# Editing an antibody Fv against NifZ

The target is nitrogen fixation protein NifZ from Alteromonas.

Target sequence (residues cited without a prefix): MSKQGRMMKYMGLPSSRKKVFKVGDAVRPIPGARTLTEPTILDGKSYGKVAIVFERIIHVDDDLNGRIHLAPEDLILITAAEDQ

Starting Fv (heavy chain H: and light chain L:, each numbered sequentially): VH: EVQLLESGGGLVQPGGSLRLSCAASGFTYISYRQSWVRQAPGKGLEWVSSIRTIIDQTYYADSVKGRFTISRDNSKNTLYLQMNSLRAEDTAVYYCARFVYNPDKPNNFQAVWGQGTTVTVSS VL: QAVLTQPASLSASPGASASLTCTLRSGISVGDNKIYWYQQKPGSPPQYLLRYYSDSYKQQGSGVPSRFSGSKDASANAGILLISGLQSEDEADYYCMILDDDDEVFGGGTKLTVL

Backbone model:
């Protein structure tokens, strides 16, 4: 792993910005995530499915919060849709 | 609107078995948490079991673990509770309940309950 | 010790306010939990009223009048259901609930009498 890659991994820097989500992915919002349309600070205890993917906004159908809009960096992939 | 209808209750002897069903009807609502909650005569609400469908996980109250099994059939939009080794203290009205969202109204959460089905466990 | 404690009964006059408490046991912080509230009238299933986590994270049930509201009292480690402008139809049993690691945990319920 390059020095640059090791530093990015260690510091948690932008290589994670290439998270690719697709419709049907099971995801979890991070604690402290702020929704983009009716601002709510989430507690990190929900799971959701990706409903719509835009470049900087993911629409998620969340099991505790309903349809919410989040930045890709505020989501953790739990299970990819169509894992084949 | 989502509507829930329980069935399968009845009179059974201790040690017996029953299978409860909860048929859901309604268009456009999304439901990710589906639960059984019971209420003994003159008593409060007691959670029994839930499914969290996003992660395919089931949860049980300690009082029913190993005796009851929650399941669902997505093609029939129906939730089940298989109850084995029934005891007198399982006597209750059994409700199904769901957390639901109307996708046409963002941030629109609702918890919907059925009418209940009565289980009586008596010698 | 019960996880959620509610007073067994409460009485209030028509037009007044009722403040129903739901106290979490030591070791479980009200600040970390969404408090769900349900109403149940005799012979009927429970009905969802509202849930409250914070002023920026709360939700009123469909068709539930705005005179029902949720809050928290951090010093008492309690969720609060406030019913203002009490009407005779508000006479019911009221349950609070939290999701404790996906277990649904109900309080014992409060019977509200409107005299």
């Amino acid at each position: 792993m390059s020095k640059q890659g090791r530093m990015m991994k260690y510091m948690g820097l932008p290589s994670s910005r290439k998270k690719v989500f697709k419709v049907g992915d099971a995801v979890r919002p991070i604690p402290g995530a702020r929704t983009l349309t009716e601002p709510t600070i989430l507690d990190g205890k929900s799971y959701g499915k990706v409903a719509i993917v835009f470049e900087r906004i993911i629409h998620v159908d969340d099991d505790l919060n309903g349809r919410i809009h989040l930045a890709p960096e505020d989501l953790i992939l739990i299970t990819a849709a169509e894992d084949q | 609107e989502v509507q829930l209808l329980e069935s399968g209750g009845g009179l059974v002897q201790p040690g017996g078995s029953l299978r409860l069903s909860c048929a859901a009807s309604g268009f456009t609502y999304i439901s990710y948490r589906q639960s059984w909650v019971r209420q003994a005569p003159g008593k409060g609400l007691e959670w029994v079991s839930s499914i969290r469908t996003i992660i395919d996980q089931t949860y049980y109250a300690d009082s029913v673990k190993g005796r009851f099994t929650i399941s669902r059939d997505n093609s029939k939009n129906t939730l089940y509770l298989q109850m084995n080794s029934l005891r007198a203290e399982d006597t209750a009205v059994y409700y199904c309940a769901r957390f639901v969202y109307n996708p046409d109204k963002p941030n629109n959460f609702q918890a919907v309950w059925g009418q209940g089905t009565t289980v009586t466990v008596s010698s | 010790q019960a996880v959620l404690t509610q007073p067994a009964s409460l009485s209030a006059s028509p037009g007044a306010s009722a403040s129903l408490t739901c106290t979490l046991r030591s070791g479980i912080s009200v600040g970390d939990n969404k408090i769900y509230w349900y109403q149940q009238k005799p012979g009927s299933p429970p009905q969802y009223l509202l849930r409250y986590y914070s002023d920026s994270y709360k939700q009123q049930g469909s068709g539930v009048p705005s005179r029902f509201s949720g809050s928290k009292d951090a010093s008492a480690n309690a969720g609060i259901l406030l019913i203002s402008g009490l009407q005779s139809e508000d006479e019911a049993d009221y349950y609070c609930m939290i999701l404790d690691d996906d277990d649904e945990v109900f309080g014992g319920g409060t019977k509200l009498t409107v005299l």

All structures and binding changes described here are computed predictions, not measurements.

## Step 1

The edits are H:R52→M, H:P106→D, H:F109→W and L:Y57→I. H:R52 forms a salt bridge with D63, hydrogen-bonds to the K45 backbone and lies against Y47. L:Y57 contacts T40 and L42 and hydrogen-bonds to N65, while H:F109 grazes L64 and H:P106 has no stable contact.

The predicted loss is large, and the starting design remains the incumbent. No reliable complex emerges, plausibly because two well-connected side chains disappear together.

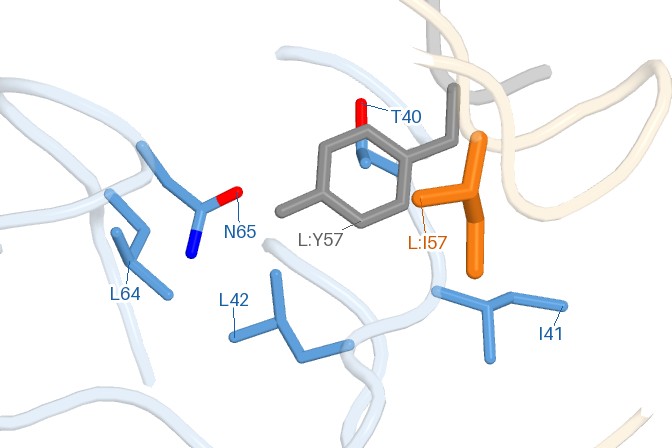
L:Y57→I near T40, L42 and N65, with the old side chain gray, the new one orange and target residues blue. Only one of the repeated predictions is pictured each time, with dashes for its possible hydrogen bonds; the text goes by what most predictions agree on, which may be fewer bonds.

## Step 2

H:F99→Y adds a hydroxyl to a ring resting on L64, and H:N102→D alters a residue with no steady partner.

The predicted effect is neutral, so neither is kept. H:Y99 only brushes L64 and H:Y101 loses backbone hydrogen bonds to D63 and L64, but H:F109 settles against L64, perhaps compensating.

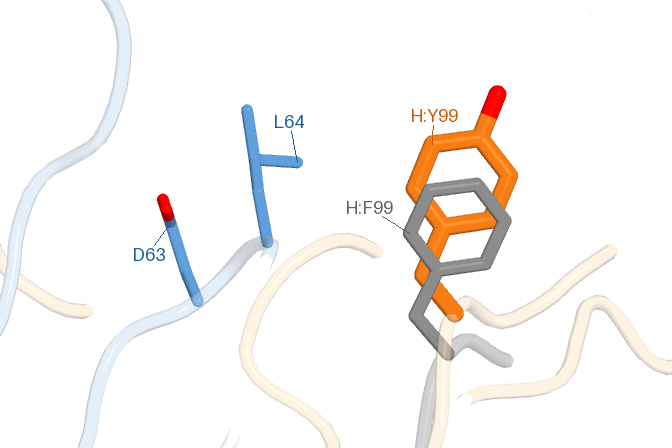
H:F99→Y beside D63 and L64.

## Step 3

This step combines H:I30→Y, H:R52→N, H:N107→H and L:Y57→F. In the incumbent, H:I30 skims D61, H:R52 pairs with D63, and H:N107 and L:Y57 hydrogen-bond to E38 and N65, respectively.

The predicted effect is strongly negative, and the set is dropped. The Fv cannot be placed confidently. Losing the charge opposite D63 is one possible cause.

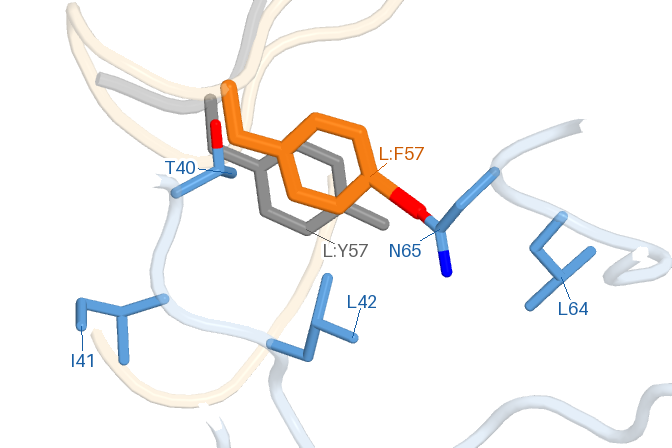
L:Y57→F near T40, L42 and N65.

## Step 4

H:R52→K alone replaces the arginine that engages K45, Y47 and D63, preserving its charge.

A large predicted loss follows, and arginine stays. With no dependable pose, the reason must be inferred: charge seems insufficient without the flat guanidinium group, which can donate several hydrogen bonds while packing against a ring. Removing it might also explain steps 1 and 3.

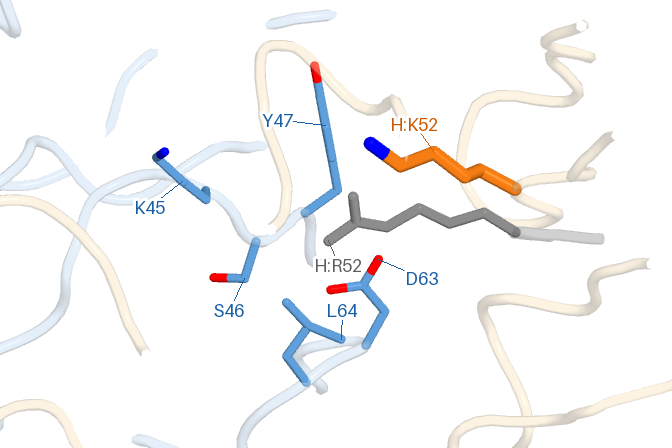
H:R52→K beside K45, Y47 and D63.

## Step 5

H:Y32→P and H:F99→Y accompany H:Q110→A and L:D101→G. H:Y32 lies against D61 and D63, and H:F99 against L64; the other two lack stable contacts.

The prediction is essentially unchanged, and the incumbent stands. H:P32 retains only D63, H:Y99 leaves L64, and H:Y101 trades backbone bonds to D63 and L64 for bonding to D62. This region appears to tolerate rearrangement.

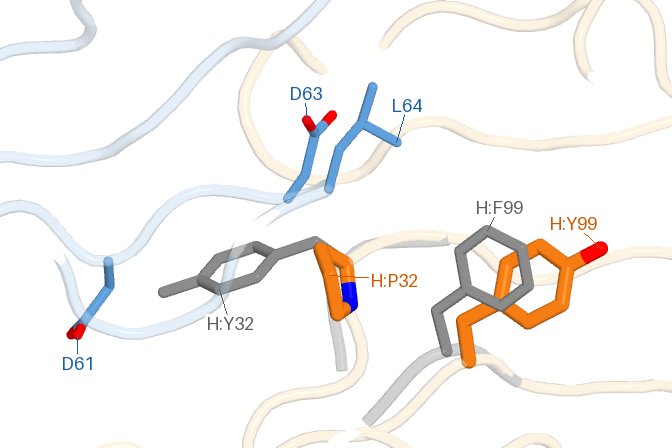
H:Y32→P and H:F99→Y with D61, D63 and L64.

## Step 6

H:Y32→S shrinks the side chain covering D61 and D63.

Neither gain nor loss is predicted, and tyrosine is retained. Serine touches D63 and hydrogen-bonds to its backbone, while H:Y101 loses its bonds to D63 and L64. The ring at H:32 seems dispensable.

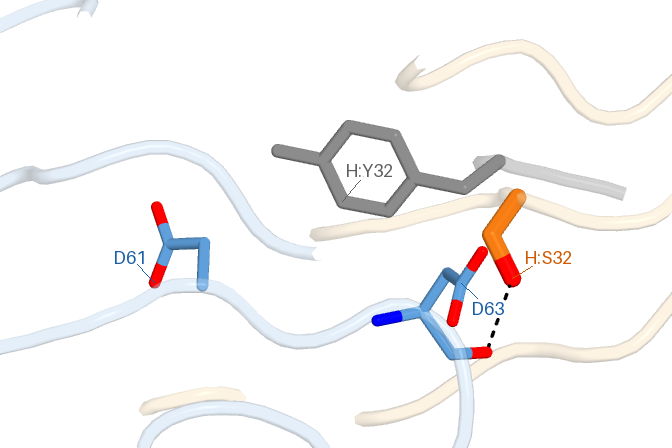
H:Y32→S beside D61 and D63.

## Step 7

The edits are H:Y32→W, H:I54→P, H:F99→L and L:Y57→W. H:I54 fits against Y47, G48, K49 and D63. H:Y32 meets D61 and D63, H:F99 meets L64, and L:Y57 spans T40, L42 and N65.

The variant is discarded with a large predicted loss. It has no credible pose; proline may distort CDR-H2, or the tryptophans may crowd the interface.

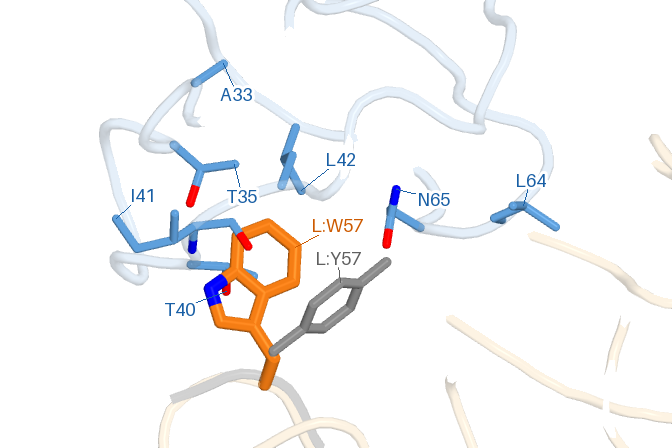
L:Y57→W overlaid on the incumbent's pose, near T40, L42 and N65.

## Step 8

H:I30→R, H:I54→Y, H:Y101→S and L:L99→K come together. H:Y101 runs along D63 to G66, bonding to the backbone, and H:I54 covers Y47 to K49 and D63. H:I30 and L:L99 lightly touch D61 and L64, respectively.

The predicted effect is sharply negative, leaving the incumbent in place. No trustworthy complex results. Removing the H:101 ring or putting a charge beside hydrophobic L64 could contribute, though neither is isolated.

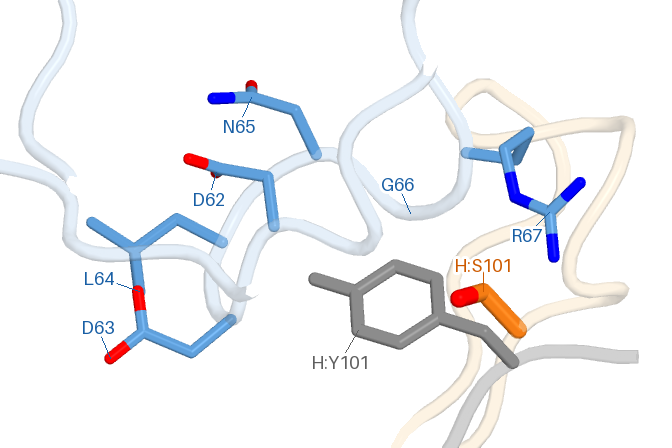
H:Y101→S overlaid on the incumbent's pose, alongside D62 to R67.

## Step 9

H:R33→Y replaces a CDR-H1 arginine that has no consistent target contact.

The predicted gain is large, and this variant becomes the incumbent. Tyrosine merely grazes D63. H:I54 gains A26, and H:Y101 reaches R67 while giving up its bonds to D63 and L64. These contacts hardly explain so large a change; the loops may sit better without the arginine.

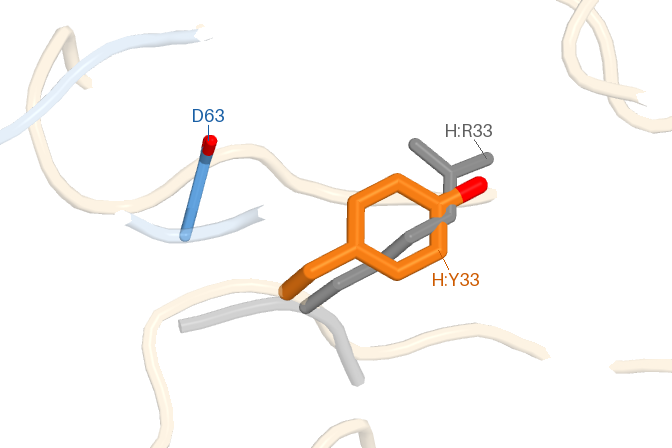
H:R33→Y near D63.

## Step 10

H:Y101→F removes the hydroxyl from a residue now touching G66 and R67 and bonding to the R67 backbone. H:Q110→E alters a residue without steady contacts.

The predicted effect is positive, and both edits carry forward. H:F101 lies along D63 to G66, while H:E110 remains unengaged. Ring packing may matter more than hydrogen bonding here, although the glutamate could also contribute.

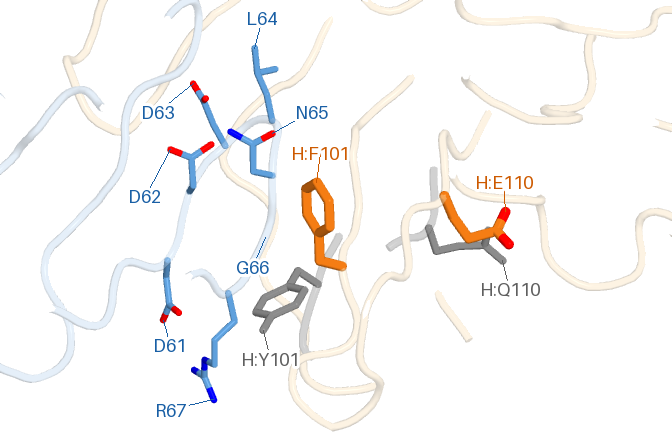
H:Y101→F and H:Q110→E with D61 to R67.

## Step 11

H:Y33→F takes the hydroxyl off the ring that skims D63.

The prediction stays about level, so tyrosine remains. Phenylalanine rests against L64, and the hydroxyl appears unnecessary for the gain in step 9.

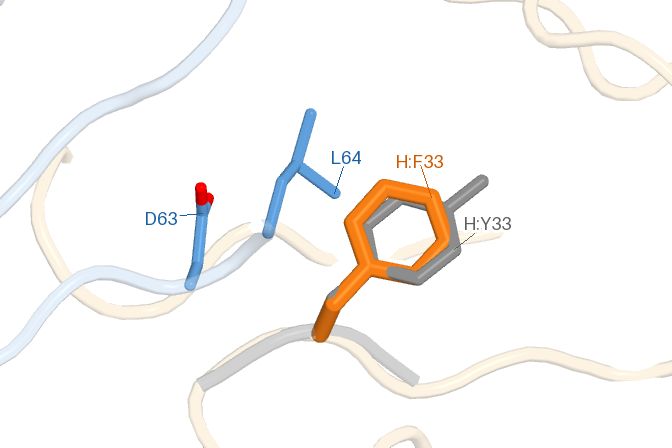
H:Y33→F beside D63 and L64.

## Step 12

This step makes H:Y32→P, H:Y33→R, H:A111→M and L:Y53→S. H:Y32 covers D61 and D63, H:Y33 brushes D63, L:Y53 brushes I41 and D43, and H:A111 has no regular partner.

A predicted loss rules out the set. H:P32 keeps D63, but the other new residues make no stable contacts. H:I54 loses A26 and K49, although H:F101 and H:F109 gain packing. Given step 9, the restored arginine is a likely contributor.

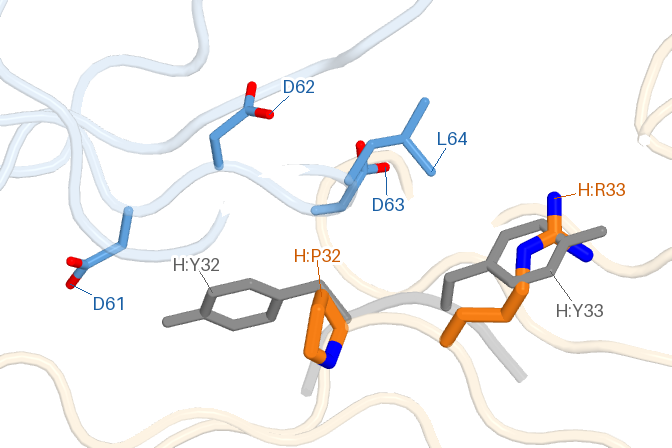
H:Y32→P and H:Y33→R near D61 to L64.

## Step 13

H:F99→L, H:N102→D and H:N108→E in CDR-H3 join L:S56→M in CDR-L2. H:F99 contacts L64, neither asparagine has a steady partner, and L:S56 just reaches P39 and T40.

The result is a predicted gain, and all four enter the incumbent. L:M56 packs against P39 and I41, forming a backbone-to-backbone hydrogen bond with I41. H:L99 keeps L64, H:Y33 joins it as H:F101 shifts toward D61, H:E108 grazes N65 and G66, and H:P106 gains H69. Broader packing may explain the improvement, but no single edit can be credited.

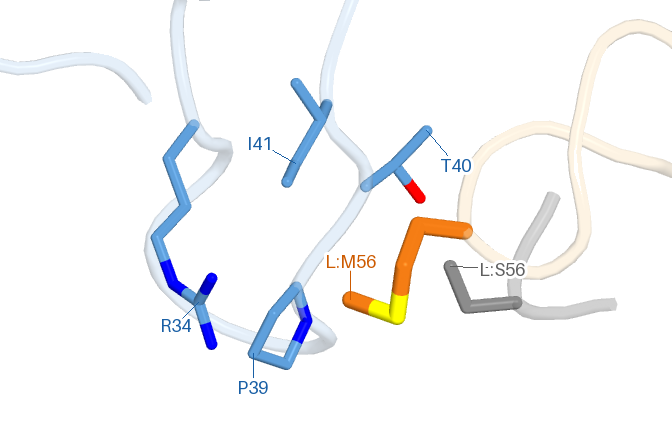
L:S56→M beside P39, T40 and I41.

## Step 14

The edits are H:Y32→P, H:Y33→R, H:F101→Y and L:M56→S. The outgoing residues contact, in order, D61 and D63; L64; D61 and G66; and P39 and I41.

The predicted effect is strongly negative, and none is adopted. H:R33 only skims D63 and L64, H:P32 loses D61, and H:Y101 adds R67. L:S56 keeps the I41 backbone bond but loses P39. The returning arginine and thinner hydrophobic packing are plausible causes.

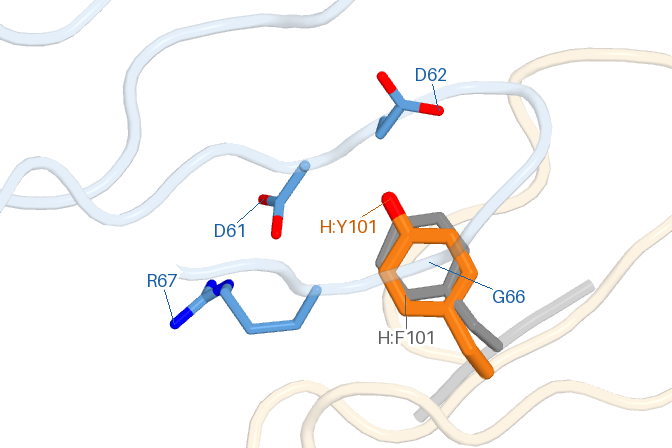
H:F101→Y with D61, G66 and R67.

## Step 15

L:Y36→F alters a residue grazing L64, and L:R51→S shortens a framework arginine that hydrogen-bonds to N65 and the L64 backbone.

The predicted effect is neutral, and the incumbent holds. Neither replacement steadily contacts the target, and the salt bridge from L:K34 to D43 disappears. These polar interactions may barely repay the cost of shedding water.

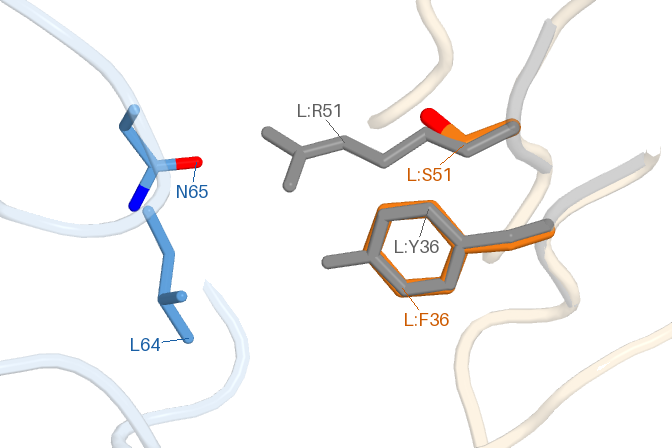
L:R51→S and L:Y36→F near L64 and N65.

## Step 16

L:Y57→R replaces a ring that covers T40 to D43 and both packs against and hydrogen-bonds to N65.

A loss is predicted, so tyrosine stays. Arginine keeps the N65 bond, bonds to the I41 backbone and forms a salt bridge with D43, but packs only against T40 and L42. Meanwhile L:K34 loses its D43 bridge and L:R51 its N65 bond. The new polar contacts apparently cannot replace broad aromatic packing.

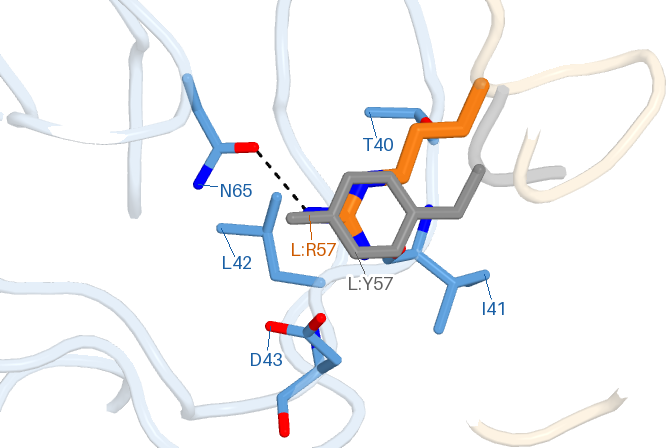
L:Y57→R with T40 to D43 and N65.

## The resulting design and what NifZ favors

The best design is that of step 13, a large predicted gain over the start. It carries H:R33→Y, H:F99→L, H:Y101→F, H:N102→D, H:N108→E, H:Q110→E and L:S56→M.

Final sequence: VH: EVQLLESGGGLVQPGGSLRLSCAASGFTYISYYQSWVRQAPGKGLEWVSSIRTIIDQTYYADSVKGRFTISRDNSKNTLYLQMNSLRAEDTAVYYCARLVFDPDKPNEFEAVWGQGTTVTVSS VL: QAVLTQPASLSASPGASASLTCTLRSGISVGDNKIYWYQQKPGSPPQYLLRYYSDMYKQQGSGVPSRFSGSKDASANAGILLISGLQSEDEADYYCMILDDDDEVFGGGTKLTVL

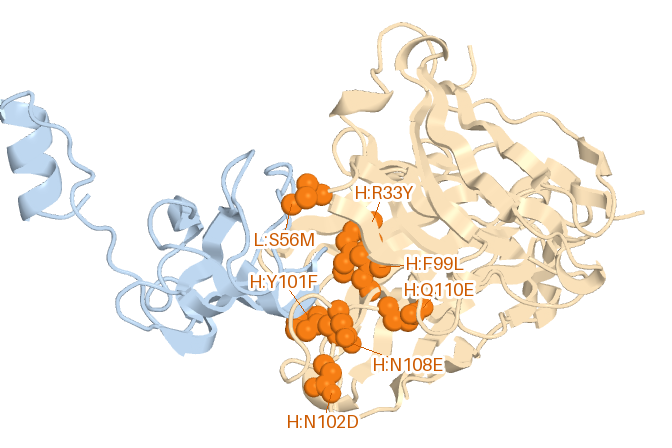
The final complex, with NifZ pale blue, the Fv pale orange and side chains that differ from the start as orange spheres.

The predictions favor arginine at H:52, facing K45, Y47 and D63, an uncharged aromatic ring at H:33 near D63 and L64, and tyrosine at L:57 across T40 to D43 and N65. Single edits support each preference. Combined edits suggest, less firmly, isoleucine at H:54 against Y47 to K49, phenylalanine at H:101 beside D61 and G66, and methionine at L:56 on P39 and I41. Positions H:32 and H:99 appear more tolerant.

The predictions argue against replacing H:R52, even with lysine, restoring arginine at H:33, or trading the ring at L:57 for a salt bridge.